Fitting an antibody to a bacterial DUF3791 protein

The surface this antibody Fv covers on its target, a bacterial DUF3791 domain-containing protein, is largely helical, with hydrophobic side chains beside a group of acidic ones. All structures and binding effects here come from computation, not experiment.

Target sequence: MKAHPVLLQRKYTRIISLFAQEKNISLGEALDKFMYSNTYLLMRKGIGDFHCLSDGYLVDELLIEYEQDKIISSHQ

Starting antibody: VH: QVQLQESGPGLVKPSETLSLTCTVSGFSVTSNDLHWVRQAPGKGLEWLGVIYKDGSTKYNTPFTSRLTISVDTSKNQFSLKLSSVTAADTAVYYCARERTYRYDHWGQGTLVTVSS VL: EIVLTQSPDFQSVTPKEKVTITCRASQSVGANLHWYQQKPDQSPKLLIKHAFILLSGIPSRFSGSGSGTDFTLTINSLEAEDAATYYCQQFDNGPTTFGQGTKLEIK

Predicted starting complex, target first:
């Protein structure tokens, strides 16, 4: 399934904003984490129609992906 | 540390009710969707049902008349009751935590034998 | 609902060989197919999510591929510790289902 570039860019913006809110981090930090995530990679490449998954699903994937950063920092 | 642990009787008589409890730690039973999965000896994994964060449930079709999944928030536990058991219900029973439609943590499993 | 059929049911394998396990879905599941490893007397362990993403700590000899209905789990150079049963799992707009399992044993 092809994605319109403008609609996909707006979807990225929504995901970054929601991720920042849930993680309680700045938008700049959320953008950095998103850009280096497996979640973004799969969306960008359109693999398995990953870009068609709901915003909530994709934010949850980001939260899971970065959960270990926080746990490792807290306990080491 | 996220942990799940099943507990309950290992032996249940035919026609009685199988009752198991899963005690969770490292998260609240109200913050995740929680599942029961079983495995008959030498067989594959069989999904039984789920209790969602909002307290609603969904059961696998063969079990809809016999299965109840419930939560006790004060003990941070969720439970399985399976009525009218037969030998076909002998299995290892697992509780599991779901995130984004897959199971990231499982209990160690508890064998329940249905026998006279 | 969605039936997942694995192949083979059982395979006796030699260390360092390449092993391929398949999972076929009765309907498309996109990339929402996940692989579990279950060693004897242990609970299942999530190995690969979304068909091809290895979880942290999983050795790189494991890989997954596929989308839609046809999926493959590959172990590039089998090690003795990989003797286990492997399950595919889906949860795309319905009840969770598992494949019947593929048991790998060391020759």
């Amino acid at each position: 399934m092809k994605a319109h570039p403008v609609l996909l860019q707006r979807k990225y913006t929504r995901i970054i904003s929601l991720f920042a809110q849930e993680k309680n981090i700045s938008l700049g930090e959320a953008l950095d984490k998103f850009m280096y995530s497996n979640t973004y990679l799969l969306m960008r490449k359109g693999i398995g129609d990953f870009h068609c998954l709901s915003d909530g699903y994709l934010v949850d994937e980001l939260l899971i992906e970065y959960e270990q950063d926080k746990i490792i920092s807290s306990h080491q | 540390q996220v942990q799940l642990q099943e507990s309950g009787p290992g032996l249940v008589k035919p026609s009685e009710t199988l009752s198991l409890t899963c005690t969770v730690s490292g998260f609240s039973v109200t913050s995740n969707d929680l599942h029961w999965v079983r495995q008959a000896p030498g067989k594959g994994l069989e999904w039984l049902g789920v209790i969602y964060k909002d307290g609603s449930t969904k059961y696998n079709t063969p079990f809809t008349s016999r299965l109840t999944i419930s939560v006790d928030t004060s003990k941070n536990q969720f439970s399985l009751k399976l009525s009218s058991v037969t030998a076909a219900d002998t299995a290892v029973y697992y509780c599991a935590r779901e995130r984004t439609y897959r199971y990231d943590h499982w209990g160690q499993g508890t064998l329940v034998t249905v026998s006279s | 609902e969605i039936v997942l059929t694995q192949s083979p049911d059982f395979q006796s394998v030699t260390p360092k060989e390449k092993v391929t396990i398949t999972c076929r879905a009765s309907q498309s599941v996109g990339a929402n197919l996940h692989w579990y490893q279950q060693k004897p007397d242990q609970s299942p362990k999530l190995l690969i999510k979304h068909a091809f993403i290895l979880l942290s700590g999983i050795p790189s000899r494991f890989s997954g591929s596929g989308s839609g209905t046809d999926f493959t789990l590959t172990i590039n150079s089998l090690e003795a510790e990989d003797a286990a049963t492997y399950y595919c799992q889906q949860f795309d707009n319905g009840p969770t289902t598992f494949g019947q399992g593929t048991k790998l044993e060391i020759k």

H: and L: mark the antibody's heavy and light chains, each numbered sequentially, and target residues have no prefix. Each variant is made from, and compared with, the working design, the best so far.

What does N to L at position L:32 do? This CDR-L1 asparagine only grazes L53 and Y57.

Prediction: Computed affinity rises sharply, and this becomes the working design. The leucine rests against L53, while L:I53 loses contact with L42. A nonpolar side chain probably suits this hydrophobic spot better than an amide.

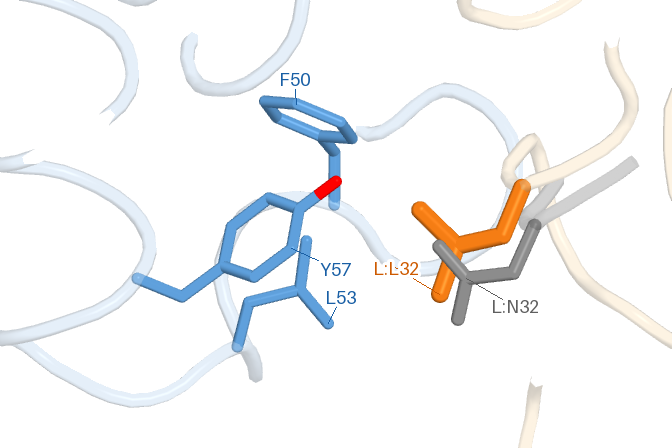
N to L at position L:32 near F50, L53 and Y57, with the old side chain gray, the new one orange and target residues blue. The close-ups each come from a single predicted structure, whose polar contacts are dashed; the discussion ignores those that don't recur across predictions.

Does E to M at position H:98 matter? This CDR-H3 glutamate has no stable contact with the target.

Prediction: Modelled affinity is about level, and the working design stays. Methionine makes no lasting contact either, which may explain why, although other residues gain contacts.

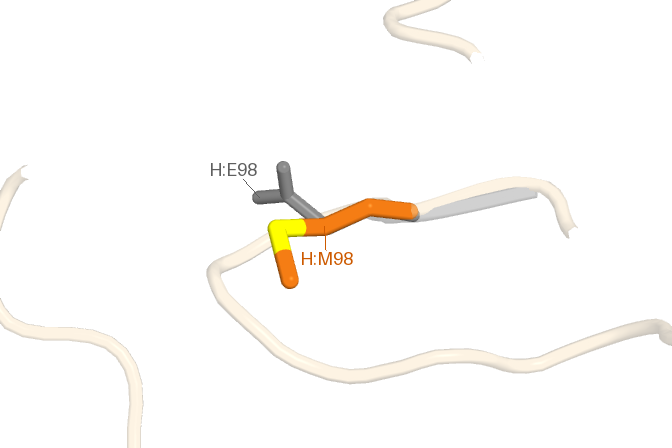
E to M at position H:98, with no target residue close enough to show.

How about R to Y at position H:102? This CDR-H3 arginine forms a salt bridge with E61.

Prediction: The substitution is predicted to weaken binding greatly and is dropped. No reliable bound arrangement emerges, plausibly because neutral tyrosine cannot replace the charge pairing.

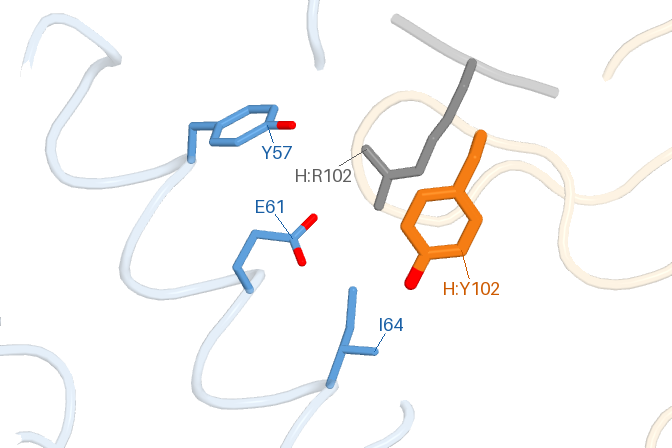
R to Y at position H:102, near Y57, E61 and I64.

What follows from A to V at position L:31, where the CDR-L1 alanine touches I47?

Prediction: Expected affinity hardly moves, so alanine stays. Valine reaches F50 as well as I47, but the extra contact brings no evident benefit.

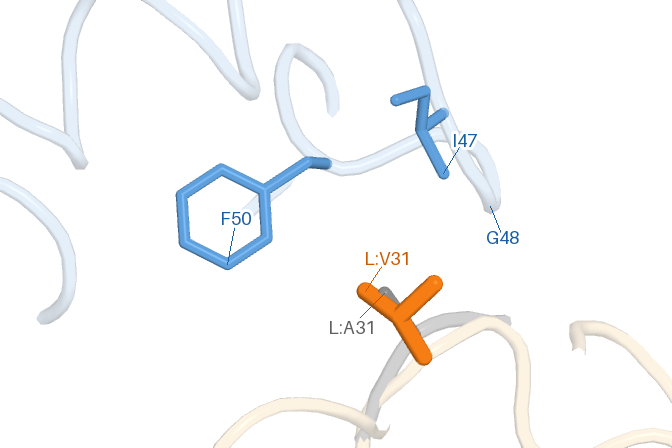
A to V at position L:31, near I47, G48 and F50.

And I to W at position L:53? In the working design, this CDR-L2 isoleucine lies against N38.

Prediction: Computed affinity falls steeply, and isoleucine remains. Tryptophan touches N38, L42 and E65, but L:H50 loses L42, suggesting that the large ring crowds its neighbor.

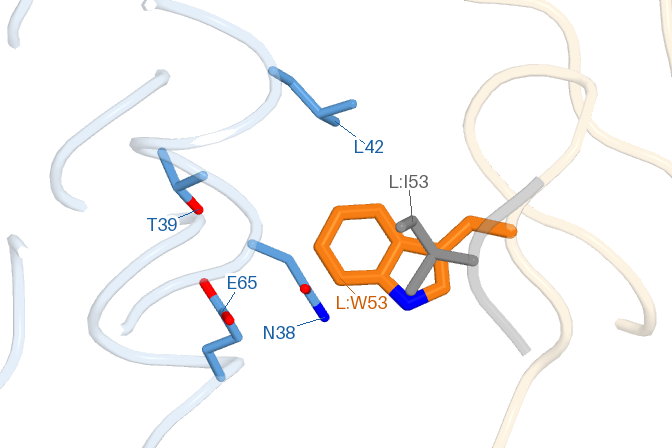
I to W at position L:53, near N38, T39, L42 and E65.

What if A to W at position L:31 joins F to V at position L:52? Both original residues touch I47, and the CDR-L2 phenylalanine also meets L42.

Prediction: The pair is expected to weaken binding greatly and is set aside. Tryptophan contacts I47, G48 and F50 and hydrogen-bonds to the I47 backbone, while valine makes no stable contact. Lost packing may outweigh the gains, but the two effects cannot be separated.

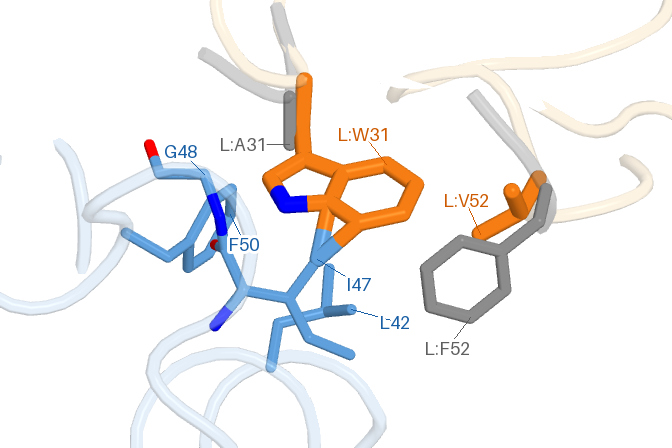
A to W at position L:31 and F to V at position L:52, near L42, I47, G48 and F50.

How do G to A at position L:30 and L to R at position L:32 fare? The glycine brushes G48, and the leucine sits against L53.

Prediction: Modelled binding is much weaker, so neither is kept. Alanine only skims D49, and arginine finds no steady partner. Giving up the hydrophobic contact with L53 is a likely contributor.

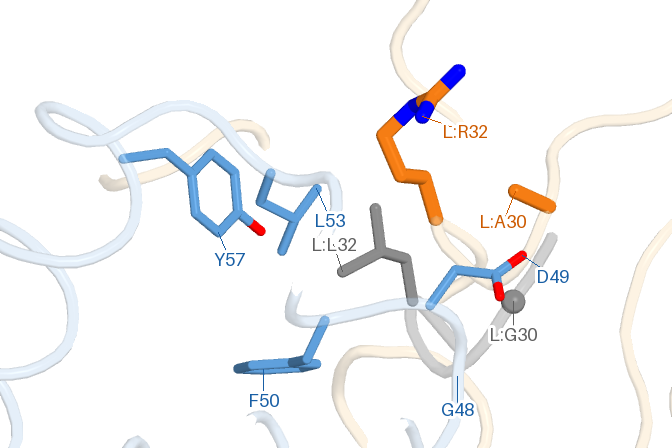
G to A at position L:30 and L to R at position L:32, near G48, D49, L53 and Y57.

What about Y to P at position H:101 with A to I at position L:31? The tyrosine leans on Y57, the alanine on I47.

Prediction: Computed affinity falls a long way, and the variant is discarded. Its placement is too uncertain to read contacts from. Proline may distort CDR-H3 besides removing an aromatic ring, though it is not tested alone.

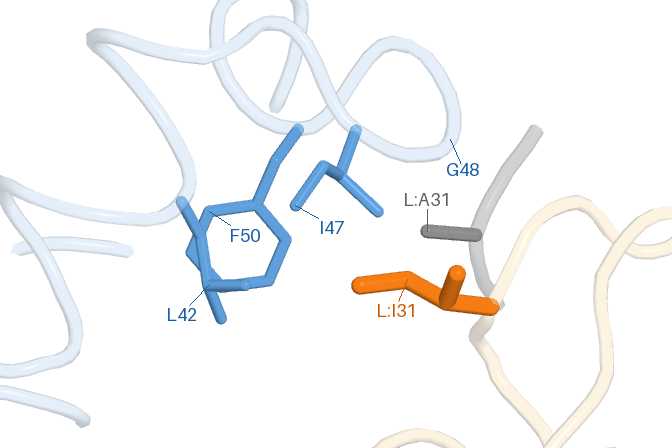
A to I at position L:31, near L42, I47, G48 and F50.

What comes of K to H at position L:49 plus H to F at position L:50? The framework lysine forms a salt bridge with E61. L:H50 touches L42, F50 and E61 and hydrogen-bonds to Y57.

Prediction: Together they are predicted to weaken binding severely and are left behind. The antibody shifts, L:H49 holds no contact, and L:F50 lies against L42, I47 and F50. H:R99 trades its salt bridge with E67 for one with E61. Losing the light chain's polar links probably unsettles the interface.

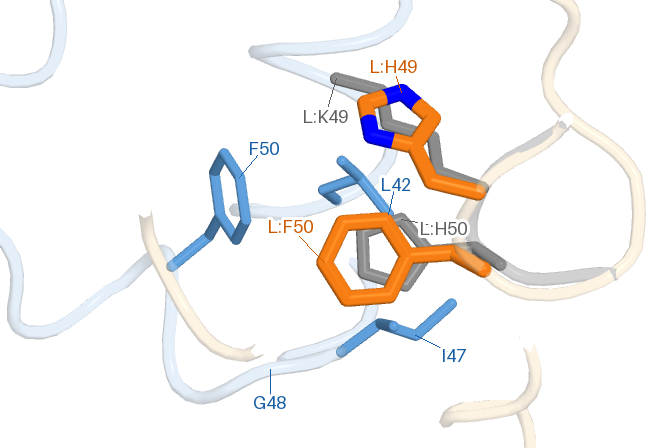
K to H at position L:49 and H to F at position L:50, near L42, I47 and F50, with the old binder overlaid on the new pose.

Does F to Y at position L:52 with P to V at position L:95 change anything? The phenylalanine touches L42 and I47, while the CDR-L3 proline has no lasting target contact.

Prediction: Expected affinity rises, and both substitutions enter the working design. Tyrosine keeps only I47, L:I53 regains L42, H:T100 loses D60, and valine does not engage the target. These contacts do not clearly explain the gain.

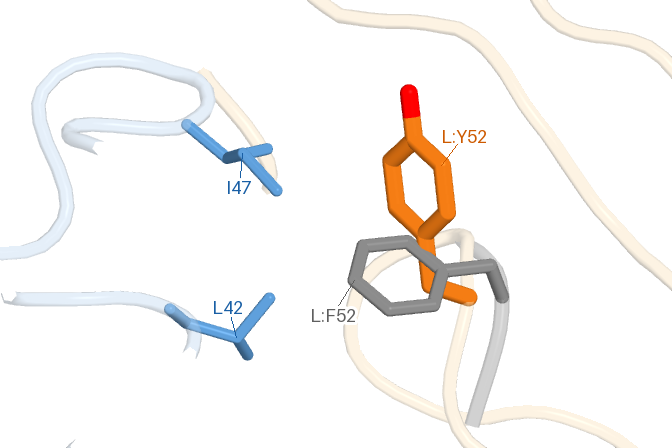
F to Y at position L:52, near L42 and I47.

What happens with R to G at position H:102, where arginine pairs with E61?

Prediction: Modelled affinity falls sharply, so arginine stays. Glycine makes no stable contact, and the antibody moves, with other heavy-chain residues reaching I71, S74 and H75. The salt bridge seems to help hold it in place.

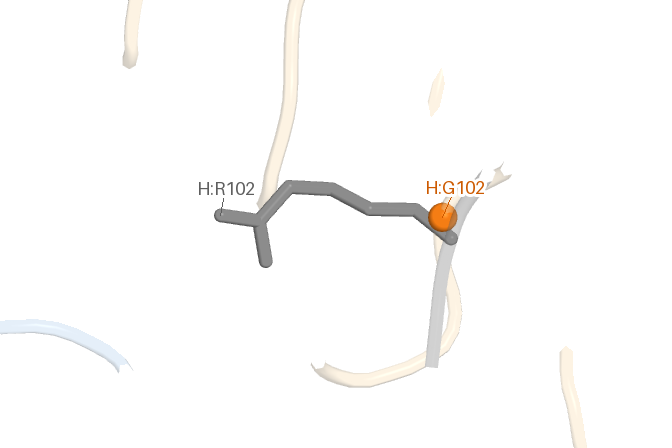
R to G at position H:102, with the old binder overlaid on the new pose and no target residue close enough to show.

How does A to Y at position L:31 combine with K to Y at position L:49? The alanine contacts I47, and the lysine pairs with E61.

Prediction: The combination is expected to weaken binding greatly and is not retained. L:Y31 covers L42, I47 and F50, but L:Y49 merely grazes N38 and E61, and neighboring residues lose packing. The missing charge, the added bulk or both could be responsible.

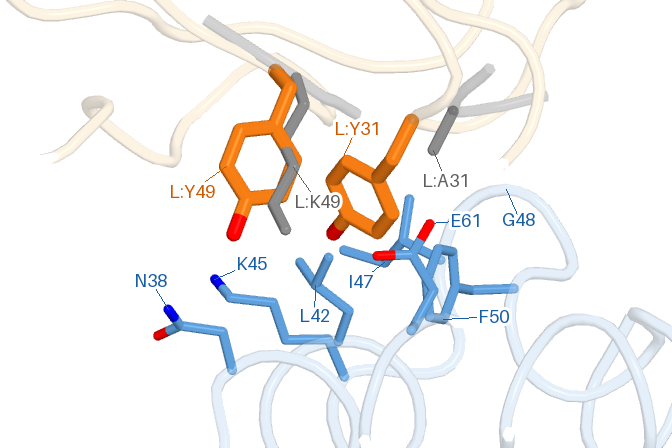
A to Y at position L:31 and K to Y at position L:49, near N38, L42, I47, F50 and E61.

What of R to Y at position H:102 alongside H to T at position L:50? Both original residues contact E61, and the histidine also meets L42, F50 and Y57.

Prediction: A large fall in computed affinity leaves the working design unchanged. No dependable complex emerges, as with H:Y102 alone, so threonine's share is unknown.

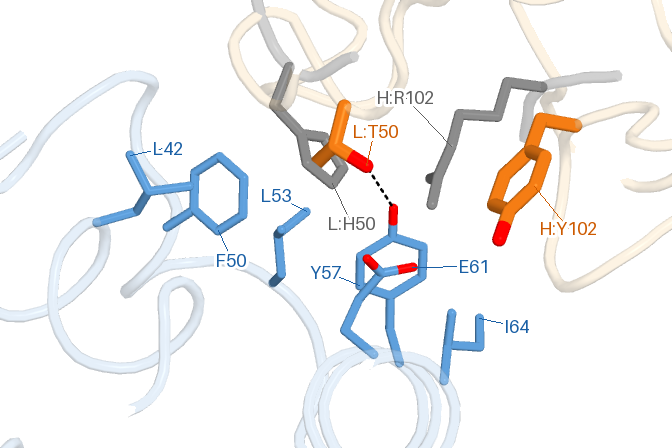
R to Y at position H:102 and H to T at position L:50, near L42, F50, Y57 and E61.

Where do T to R at position H:100 and A to I at position L:31 lead? The threonine touches Y57 and E61 and hydrogen-bonds to both, using its backbone for Y57. The alanine touches I47.

Prediction: Binding is predicted to weaken greatly, and neither is adopted. The antibody repositions, with arginine forming a salt bridge to D60 and a hydrogen bond to the G56 backbone, and isoleucine touching L42, I47 and F50. These gains may not compensate for threonine's lost hydrogen bonds.

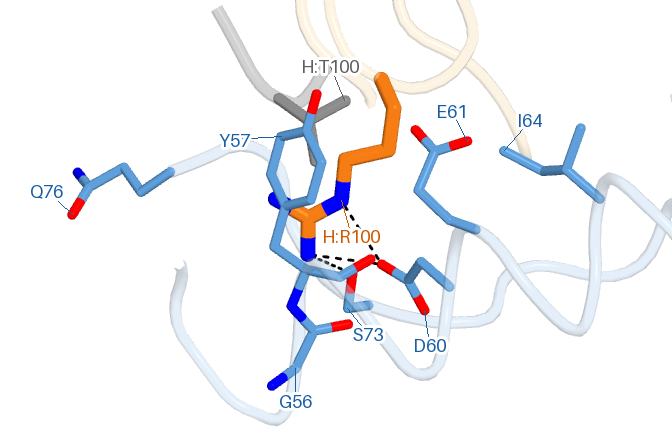
T to R at position H:100, near G56, Y57, D60, E61 and I64.

What results from Y to W at position H:101 with Y to L at position L:52? The tyrosines rest on Y57 and I47, respectively.

Prediction: The pair is predicted to strengthen binding and joins the working design. Tryptophan keeps Y57, leucine contacts L42 instead of I47, and L:L32 loses a contact with Y57. A broader ring may cover Y57 better, but either substitution could supply the gain.

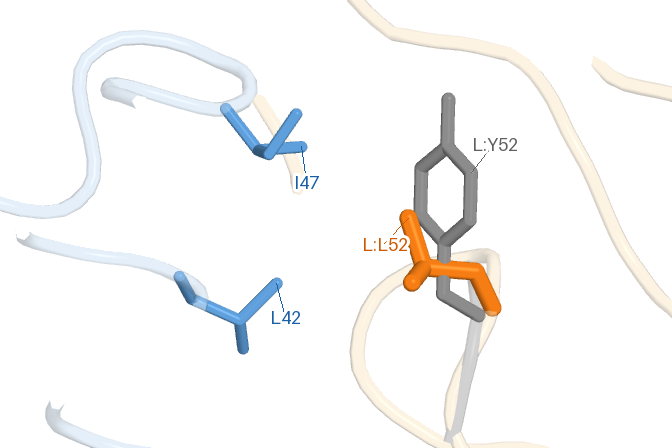
Y to L at position L:52, near L42 and I47.

And R to S at position H:99 with R to L at position H:102? These arginines form salt bridges with E67 and E61, respectively, and H:R99 also lies along I64.

Prediction: Modelled affinity falls steeply, so both arginines remain. Serine scarcely reaches I64, leucine has no stable contact, and the antibody shifts, probably because both charge pairs are gone.

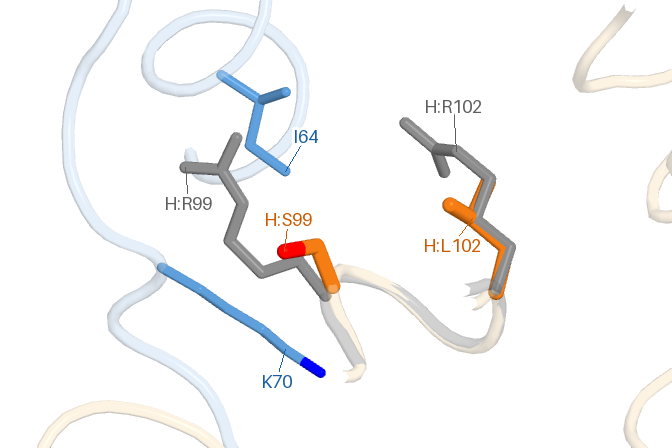
R to S at position H:99 and R to L at position H:102, near I64 and K70, with the old binder overlaid on the new pose.

The best design overall carries H:W101, L:L32, L:L52 and L:V95. Its interface is confidently modelled, and it is predicted to bind far more strongly than the start.

Final sequence: VH: QVQLQESGPGLVKPSETLSLTCTVSGFSVTSNDLHWVRQAPGKGLEWLGVIYKDGSTKYNTPFTSRLTISVDTSKNQFSLKLSSVTAADTAVYYCARERTWRYDHWGQGTLVTVSS VL: EIVLTQSPDFQSVTPKEKVTITCRASQSVGALLHWYQQKPDQSPKLLIKHALILLSGIPSRFSGSGSGTDFTLTINSLEAEDAATYYCQQFDNGVTTFGQGTKLEIK

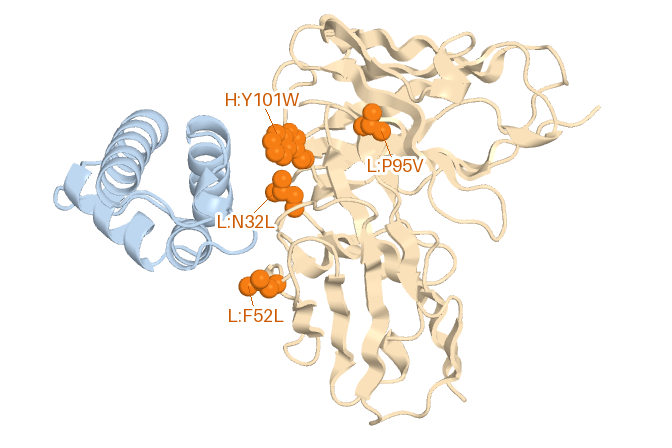
The final complex, with the target pale blue, the antibody pale orange and side chains that differ from the start as orange spheres.

For this target, the predictions favor positive charge facing the glutamates: H:R102 and L:K49 at E61, and H:R99 at E67. The evidence is clearest for H:R102, the only one of these changed alone. They also favor keeping the hydrogen bonds of compact, polar H:T100 and of L:H50, with an aromatic ring at H:101 against Y57.

On the hydrophobic side, the predictions favor medium-sized nonpolar side chains, most clearly leucine at L:32 against L53. Leucine at L:52 meets L42, isoleucine suits L:53, and alanine or valine suffices at L:31. They argue against removing the salt bridges or placing tryptophan at L:53 and, less certainly because these come in paired substitutions, against arginine at H:100 or L:32, proline at H:101 and large rings at L:31.